Mutating a minibinder against a PIN domain-containing protein

A surface that mixes long, positively charged side chains with exposed nonpolar ones asks two things of a binder: to pair with the charges and to cover the greasy patches between them. The site studied here, on a PIN domain-containing protein from Actinomycetota, posed that problem to an 87-residue minibinder. Every verdict on binding came from a prediction, and the structures too were computed rather than measured.

Target sequence: MSILLDAGPTLNFIAVSEQALLLDLARAHGLCLAAPDAVRTEVDRNAGQGRFAATGAQRTWRTLVAAKRVEILDDTLVDEAFIAAVARVSGRPAADRVRSKRNLGEILVIAHGSVLAQQGNEVFVLIDDGDGQRRALRERTWLVTNAAPGSLTLWNTTRVLKHTAPDRWQALYRRMRAFDDGLPPL

Starting binder: SLAELLIKKLEKAWKDLKEELEDQISEERFKMLKEMAKEIVKTFLKRLRKDFPEFKGVKFDPNVSDEEELNKRMAELFKEMEKILKR

Modelled complex:
């Protein structure tokens, strides 16, 4: 059972020094944090750039990964269910889709989540991007209509914050907006 | 019955969709709720019609201006499906 992390929300939690809220959420649900290797790479690169660089985010992220507080999922296109999930989620043949880095992280989060759900796991995906959320909800619909034994549930940053830090969530959200222009204003 | 199971799964999928989008701040929240409701219902009706011809006449029009009307359209859909199950 896992919480699968997209790069955007992960960076934002780390940038405001609240990565512990993600760990607390996972622990409260008996879950592990996980991320595709593509997301690991994207977070590592972006954490060392621009507004994130001064926050120490890259060191924090590398520490979490090295300590195995986030499990890194293998993105290799070998497993047939994974190849099919990537193709279904992206609308393109999997081998073609993975050549483009744009939004690849969220595609692979959903595809890994789908495979885990097909194996009987309860999976949560943390995605803030609207197109990514639509893809996640479409894949959840496919899983339900194809009688998958597990589940795939969508969470966003606001839901995590309200659940883990209800008294501070608006202040934390505003701080995250300083690093992520894509977050809508309150 | 299989039809009853599919309808219960549709009801759960609608409930889950609303819960997942509950904390969406974006002004696009209603647009997403409406788009996804349309897709979910379309998928389930396709499955129902395949094996249960009595559902061929069931329609769903998500073209509404606000969530209250969308909720009404969903409730009407579930009520219509329940009537068909009881025939």
């Amino acid at each position: 059972m896992s919480i699968l992390l997209d790069a955007g929300p992960t960076l934002n939690f780390i940038a405001v020094s609240e990565q512990a809220l993600l760990l607390d959420l996972a622990r409260a649900h008996g879950l592990c944090l996980a991320a595709p290797d593509a997301v690991r790479t994207e977070v590592d690169r972006n954490a060392g750039q621009g507004r994130f660089a001064a926050t120490g985010a890259q060191r924090t992220w590398r520490t979490l990964v090295a300590a195995k507080r986030v499990e890194i999922l293998d993105d290799t296109l070998v497993d047939e269910a994974f190849i099919a999930a990537v193709a279904r989620v992206s609308g393109r043949p999997a081998a073609d889709r993975v050549r483009s880095k744009r939004n690849l992280g969220e595609i692979l989060v959903i595809a890994h989540g789908s495979v885990l759900a097909q194996q009987g796991n309860e999976v949560f995906v943390l995605i803030d991007d609207g197109d990514g959320q639509r893809r996640a909800l479409r894949e959840r619909t496919w899983l339900v209509t194809n009688a998958a034994p597990g589940s795939l549930t969508l969470w966003n940053t606001t839901r995590v914050l309200k659940h883990t830090a209800p008294d501070r969530w608006q202040a934390l959200y505003r701080r995250m907006r300083a690093f992520d222009d894509g977050l809508p204003p309150l | 019955s299989l039809a009853e199971l599919l309808i219960k799964k549709l009801e759960k999928a609608w409930k889950d969709l609303k819960e997942e989008l509950e904390d969406q701040i974006s002004e696009e929240r209603f647009k997403m709720l409406k788009e996804m409701a349309k897709e979910i219902v379309k998928t389930f009706l396709k499955r129902l019609r395949k094996d249960f011809p009595e559902f061929k006449g069931v329609k769903f029009d998500p073209n509404v201006s606000d969530e209250e009307e969308l909720n009404k359209r969903m409730a009407e859909l579930f009520k219509e499906m329940e009537k068909i199950l009881k025939r």

Each mutant was made from and compared with the template, meaning the best design up to that point.

The first mutant, E19→Q with D23→Q, ranked worse than the starting binder and was dropped. Binder E19, in helix 1, had made a backbone hydrogen bond with target R159, which Q19 only grazed. In the following loop, D23 had formed salt bridges with target R159 and K162, whereas Q23 lay against both and hydrogen-bonded to K162. Losing negative charge beside these basic residues was the likely cost, though neither mutation was isolated.

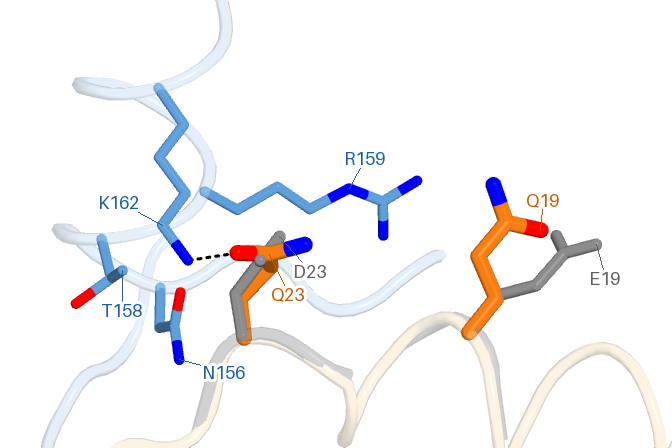
E19→Q and D23→Q near target R159 and K162, with old side chains in gray, new ones in orange and target residues in blue. In every panel, a dashed line is a polar contact in that particular model; the discussion ignores those that don't recur across predictions.

E20→D, in helix 1, ranked better and became the template. The glutamate had formed a salt bridge with target R140, rested on T153 and L154, and hydrogen-bonded to the L154 backbone. Aspartate, shorter by a methylene, paired with both R140 and R159 and sat against L137 and L154. Since the charge was unchanged, the gain probably came from where the carboxylate was held.

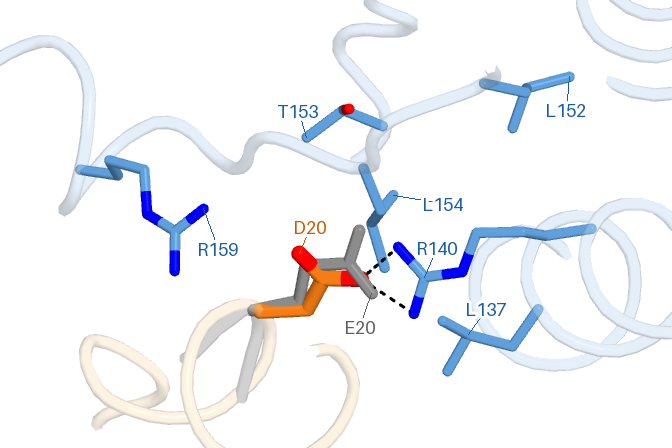
E20→D among target L137, R140, T153, L154 and R159.

The loop mutation Q24→E left the ranking about level and was not kept. A hydrogen bond to target Q133 gave way to one with N156, apparently an even trade.

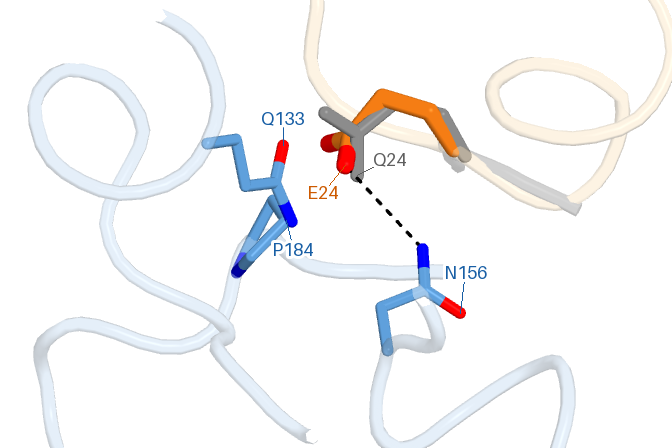
Q24→E with target Q133, N156 and P184.

L33→K with I40→F, both in helix 2, underperformed badly in silico. Binder position 33 had no stable target contact with either side chain. F40 settled against target T141, which isoleucine had only brushed, but binder K9 lost its packing against target V144, and I25 its contact with Y173. The larger ring or the new charge may have disturbed how the binder's helices sat together.

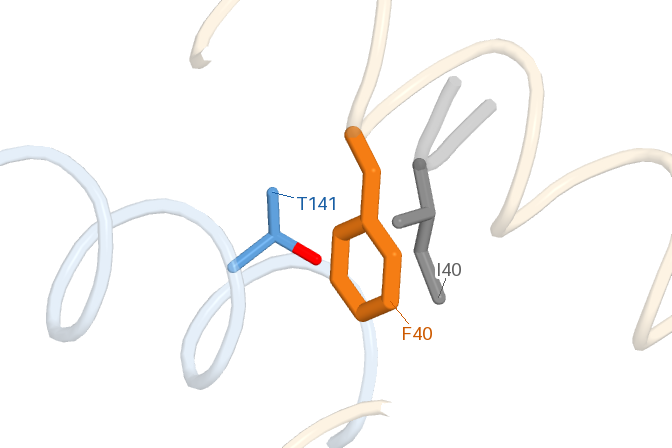
I40→F beside target T141.

Combining L17→Y with the reversion D20→E gave a mutant that ranked far worse. In helix 1, Y17 kept the leucine's contact with target L137, reached R140, and hydrogen-bonded to T141 and the L137 backbone. E20 retained the salt bridge to target R140 but gave up the one to R159, along with the packing against L137 and L154. Those losses may have outweighed the tyrosine's new contacts, but this pair could not settle which mutation was responsible.

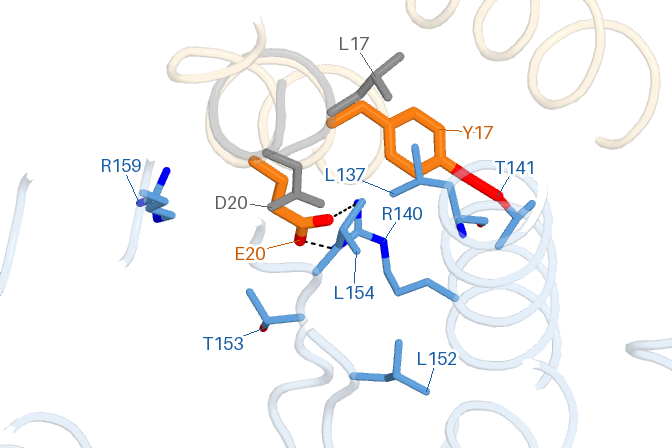
L17→Y and D20→E with target L137, R140, T141, L154 and R159.

I25→E with T43→S also ranked far below the template. From the binder's loop, I25 had nestled among target T158, W169, Y173 and L186, while glutamate left that patch and just skimmed P185. In helix 2, S43 had a fainter contact with target T141 than threonine had. A carboxylate is a poor partner for aromatic and aliphatic side chains, making position 25 the likelier cause.

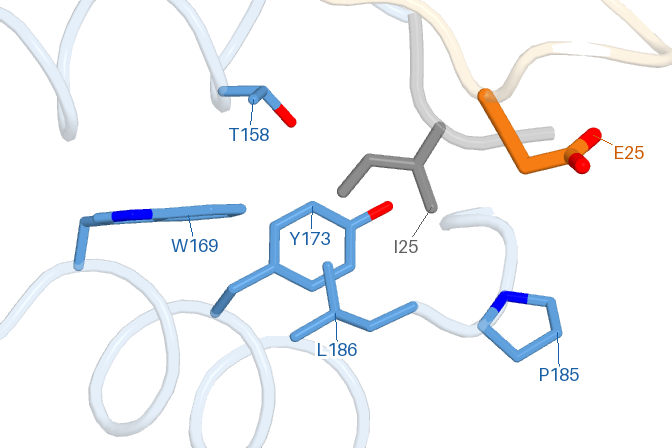
I25→E near target T158, W169, Y173, P185 and L186.

K9→L with L17→Y outperformed the template in silico, and both were carried forward alongside D20. Binder K9, in helix 1, had leaned on target V144 and hydrogen-bonded to its backbone, whereas leucine covered both V144 and T145. Y17 stayed against target L137 and added a hydrogen bond to T141. Leucine plausibly suited the methyl-bearing patch, and tyrosine offered a ring and a hydroxyl to neighbouring nonpolar and polar groups, but the credit belonged to the pair. Binder D20 lost its salt bridge to target R159, so that pairing seemed dispensable.

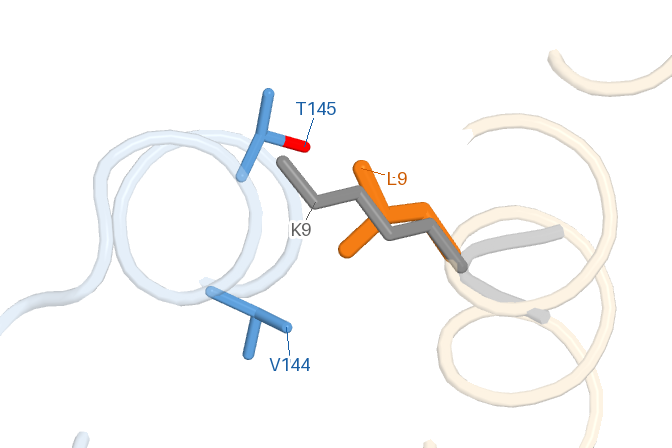
K9→L by target V144 and T145, with the old binder laid onto the new pose.

On this new template, M36→L in helix 2 ranked far worse. Methionine had lain across target R134 and L137. The mutant could not be placed reliably on the target, so there were no new contacts to explain the drop.

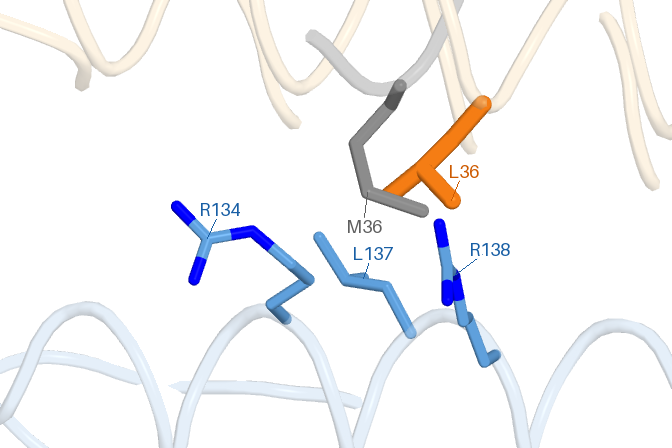
M36→L with target R134, L137 and R138.

With L9→A, the design underperformed by a wide margin in silico. Alanine scarcely reached target V144 and no longer met T145. The binder shifted on the target, and its Y17 stopped resting against L137. This suggested that a larger side chain at position 9 helped hold helix 1 in place.

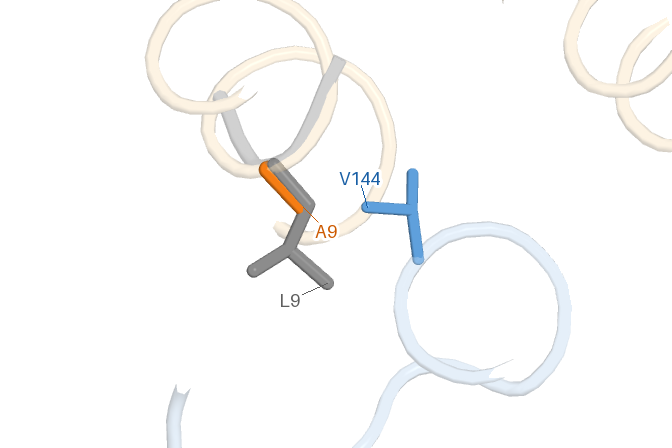
L9→A beside target V144, with the old binder superposed on the new pose.

L33→K together with M36→L ranked far worse as well. Binder position 33 again made no lasting contact, and L36 only grazed target R134 and L137. Branched leucine seemed unable to match methionine's flexible reach. Because M36→L alone had already been so costly, little could be concluded about the lysine.

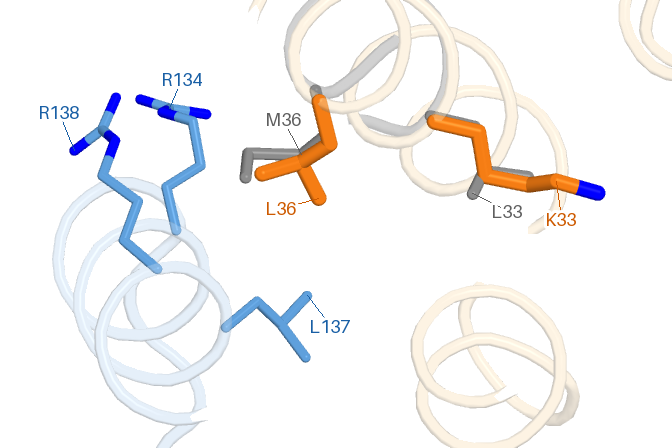
L33→K and M36→L, shown with target R134, L137 and R138.

The reversion D20→E, made by itself, ranked far below the template. Glutamate preserved the salt bridge to target R140 and the hydrogen bond to the L154 backbone, but lay against T153 instead of L137, R140 and L154. With the polar links intact, the snugger fit of aspartate appeared to be what mattered in this pose.

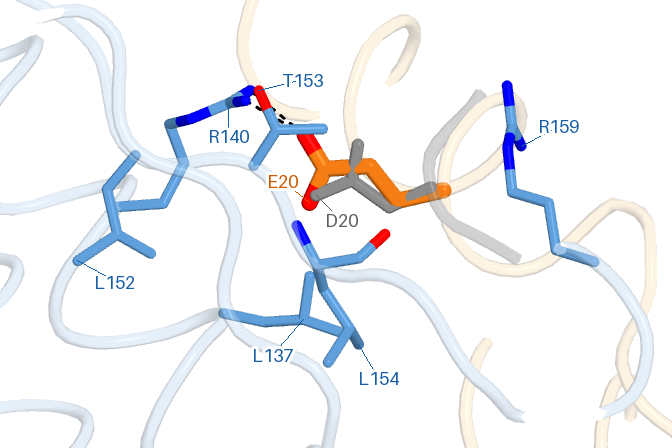
D20→E among target L137, R140, T153 and L154.

Pairing K8→E with M36→L gave a far worse ranking. Binder position 8, in helix 1, had no persistent target contact with either charge. L36 touched target L137 but not R134, and binder D23 and I25 lost their packing against target K162 and L186, respectively. Removing the methionine was probably enough to account for the result.

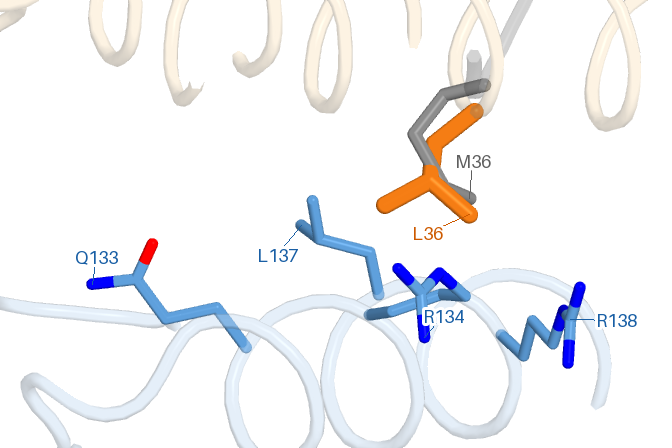
M36→L near target Q133, R134, L137 and R138.

Q24→K underperformed heavily in silico. Lysine still hydrogen-bonded to target Q133, so its own contact did not explain the fall, although binder D20 lost its hydrogen bond to the target L154 backbone. As glutamate had been tolerated here on an earlier template, a positive charge facing this basic surface was a plausible cause.

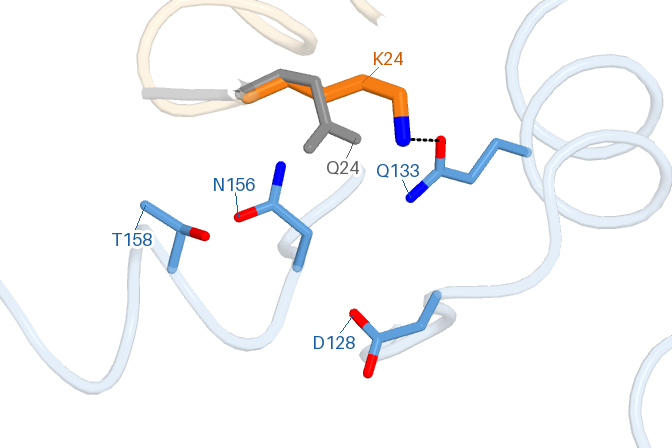
Q24→K with target D128, Q133, N156 and T158.

D20→E with F44→V ranked about the same as the template, which was retained. E20 kept the salt bridge to target R140 and both the packing and the backbone hydrogen bond at L154. Position 44, in helix 2, touched the target only lightly before and after. The pose shifted, however, bringing binder L5 onto target A147 and L6 onto T145 and A147. That rearrangement may have offset the cost of the longer acid.

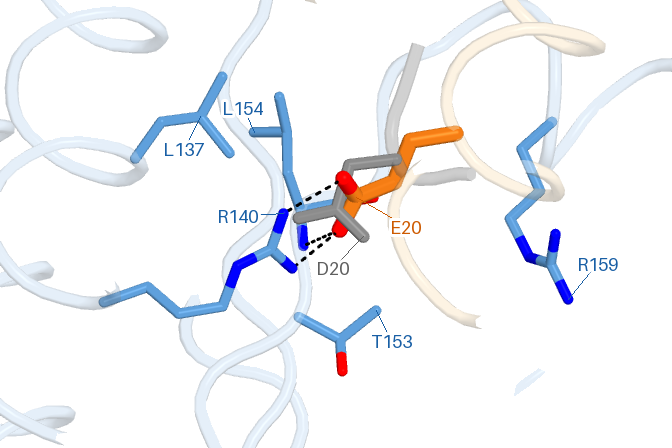
D20→E beside target L137, R140, T153, L154 and R159.

R47→K, in helix 2, made no appreciable difference to the ranking and was not adopted. Neither side chain held a contact with the target, and the charge was conserved.

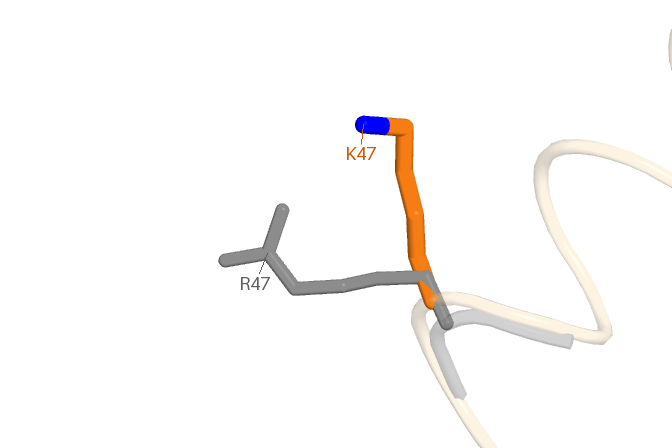
R47→K, with no target residue near enough to be drawn.

The best design overall carried K9→L, L17→Y and E20→D. It ranked far better than the starting binder, and its interface was predicted with confidence.

Final binder: SLAELLIKLLEKAWKDYKEDLEDQISEERFKMLKEMAKEIVKTFLKRLRKDFPEFKGVKFDPNVSDEEELNKRMAELFKEMEKILKR

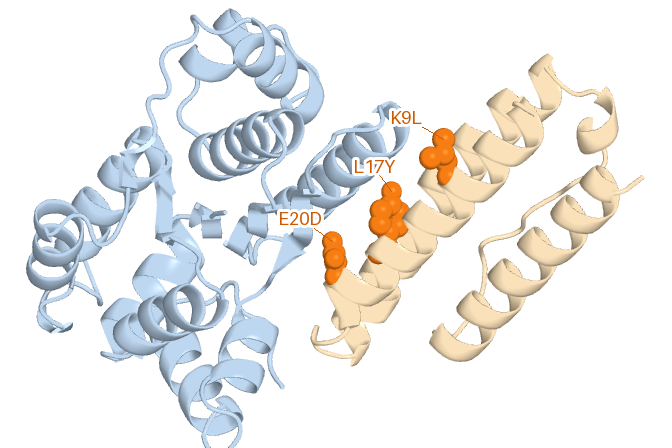
The whole final complex, with the target in pale blue, the binder in pale orange and the side chains changed by K9→L, L17→Y and E20→D as orange spheres.

For this target, the predictions favored acids opposite the basic residues. At binder position 20 they preferred aspartate, fitted against target R140, L137 and L154, and glutamate kept pace only alongside F44→V in a shifted pose. They also favored keeping E19 and D23, tested as a pair, near target R159 and K162. Binder D16, E22, E35 and E39 formed further modelled salt bridges but were never varied.

Between the charges, the predictions favored side chains long enough to cover nonpolar surface: leucine at binder position 9 on target V144 and T145, methionine at 36 across R134 and L137, and isoleucine at 25 by Y173 and L186, with tyrosine at 17 spanning L137 and T141. The evidence for the last two came only from double mutants. The clearest changes to avoid were alanine at 9, leucine at 36 and lysine at 24, while glutamate at 25, lysine at 33 and phenylalanine at 40 were suspect without having been tested alone.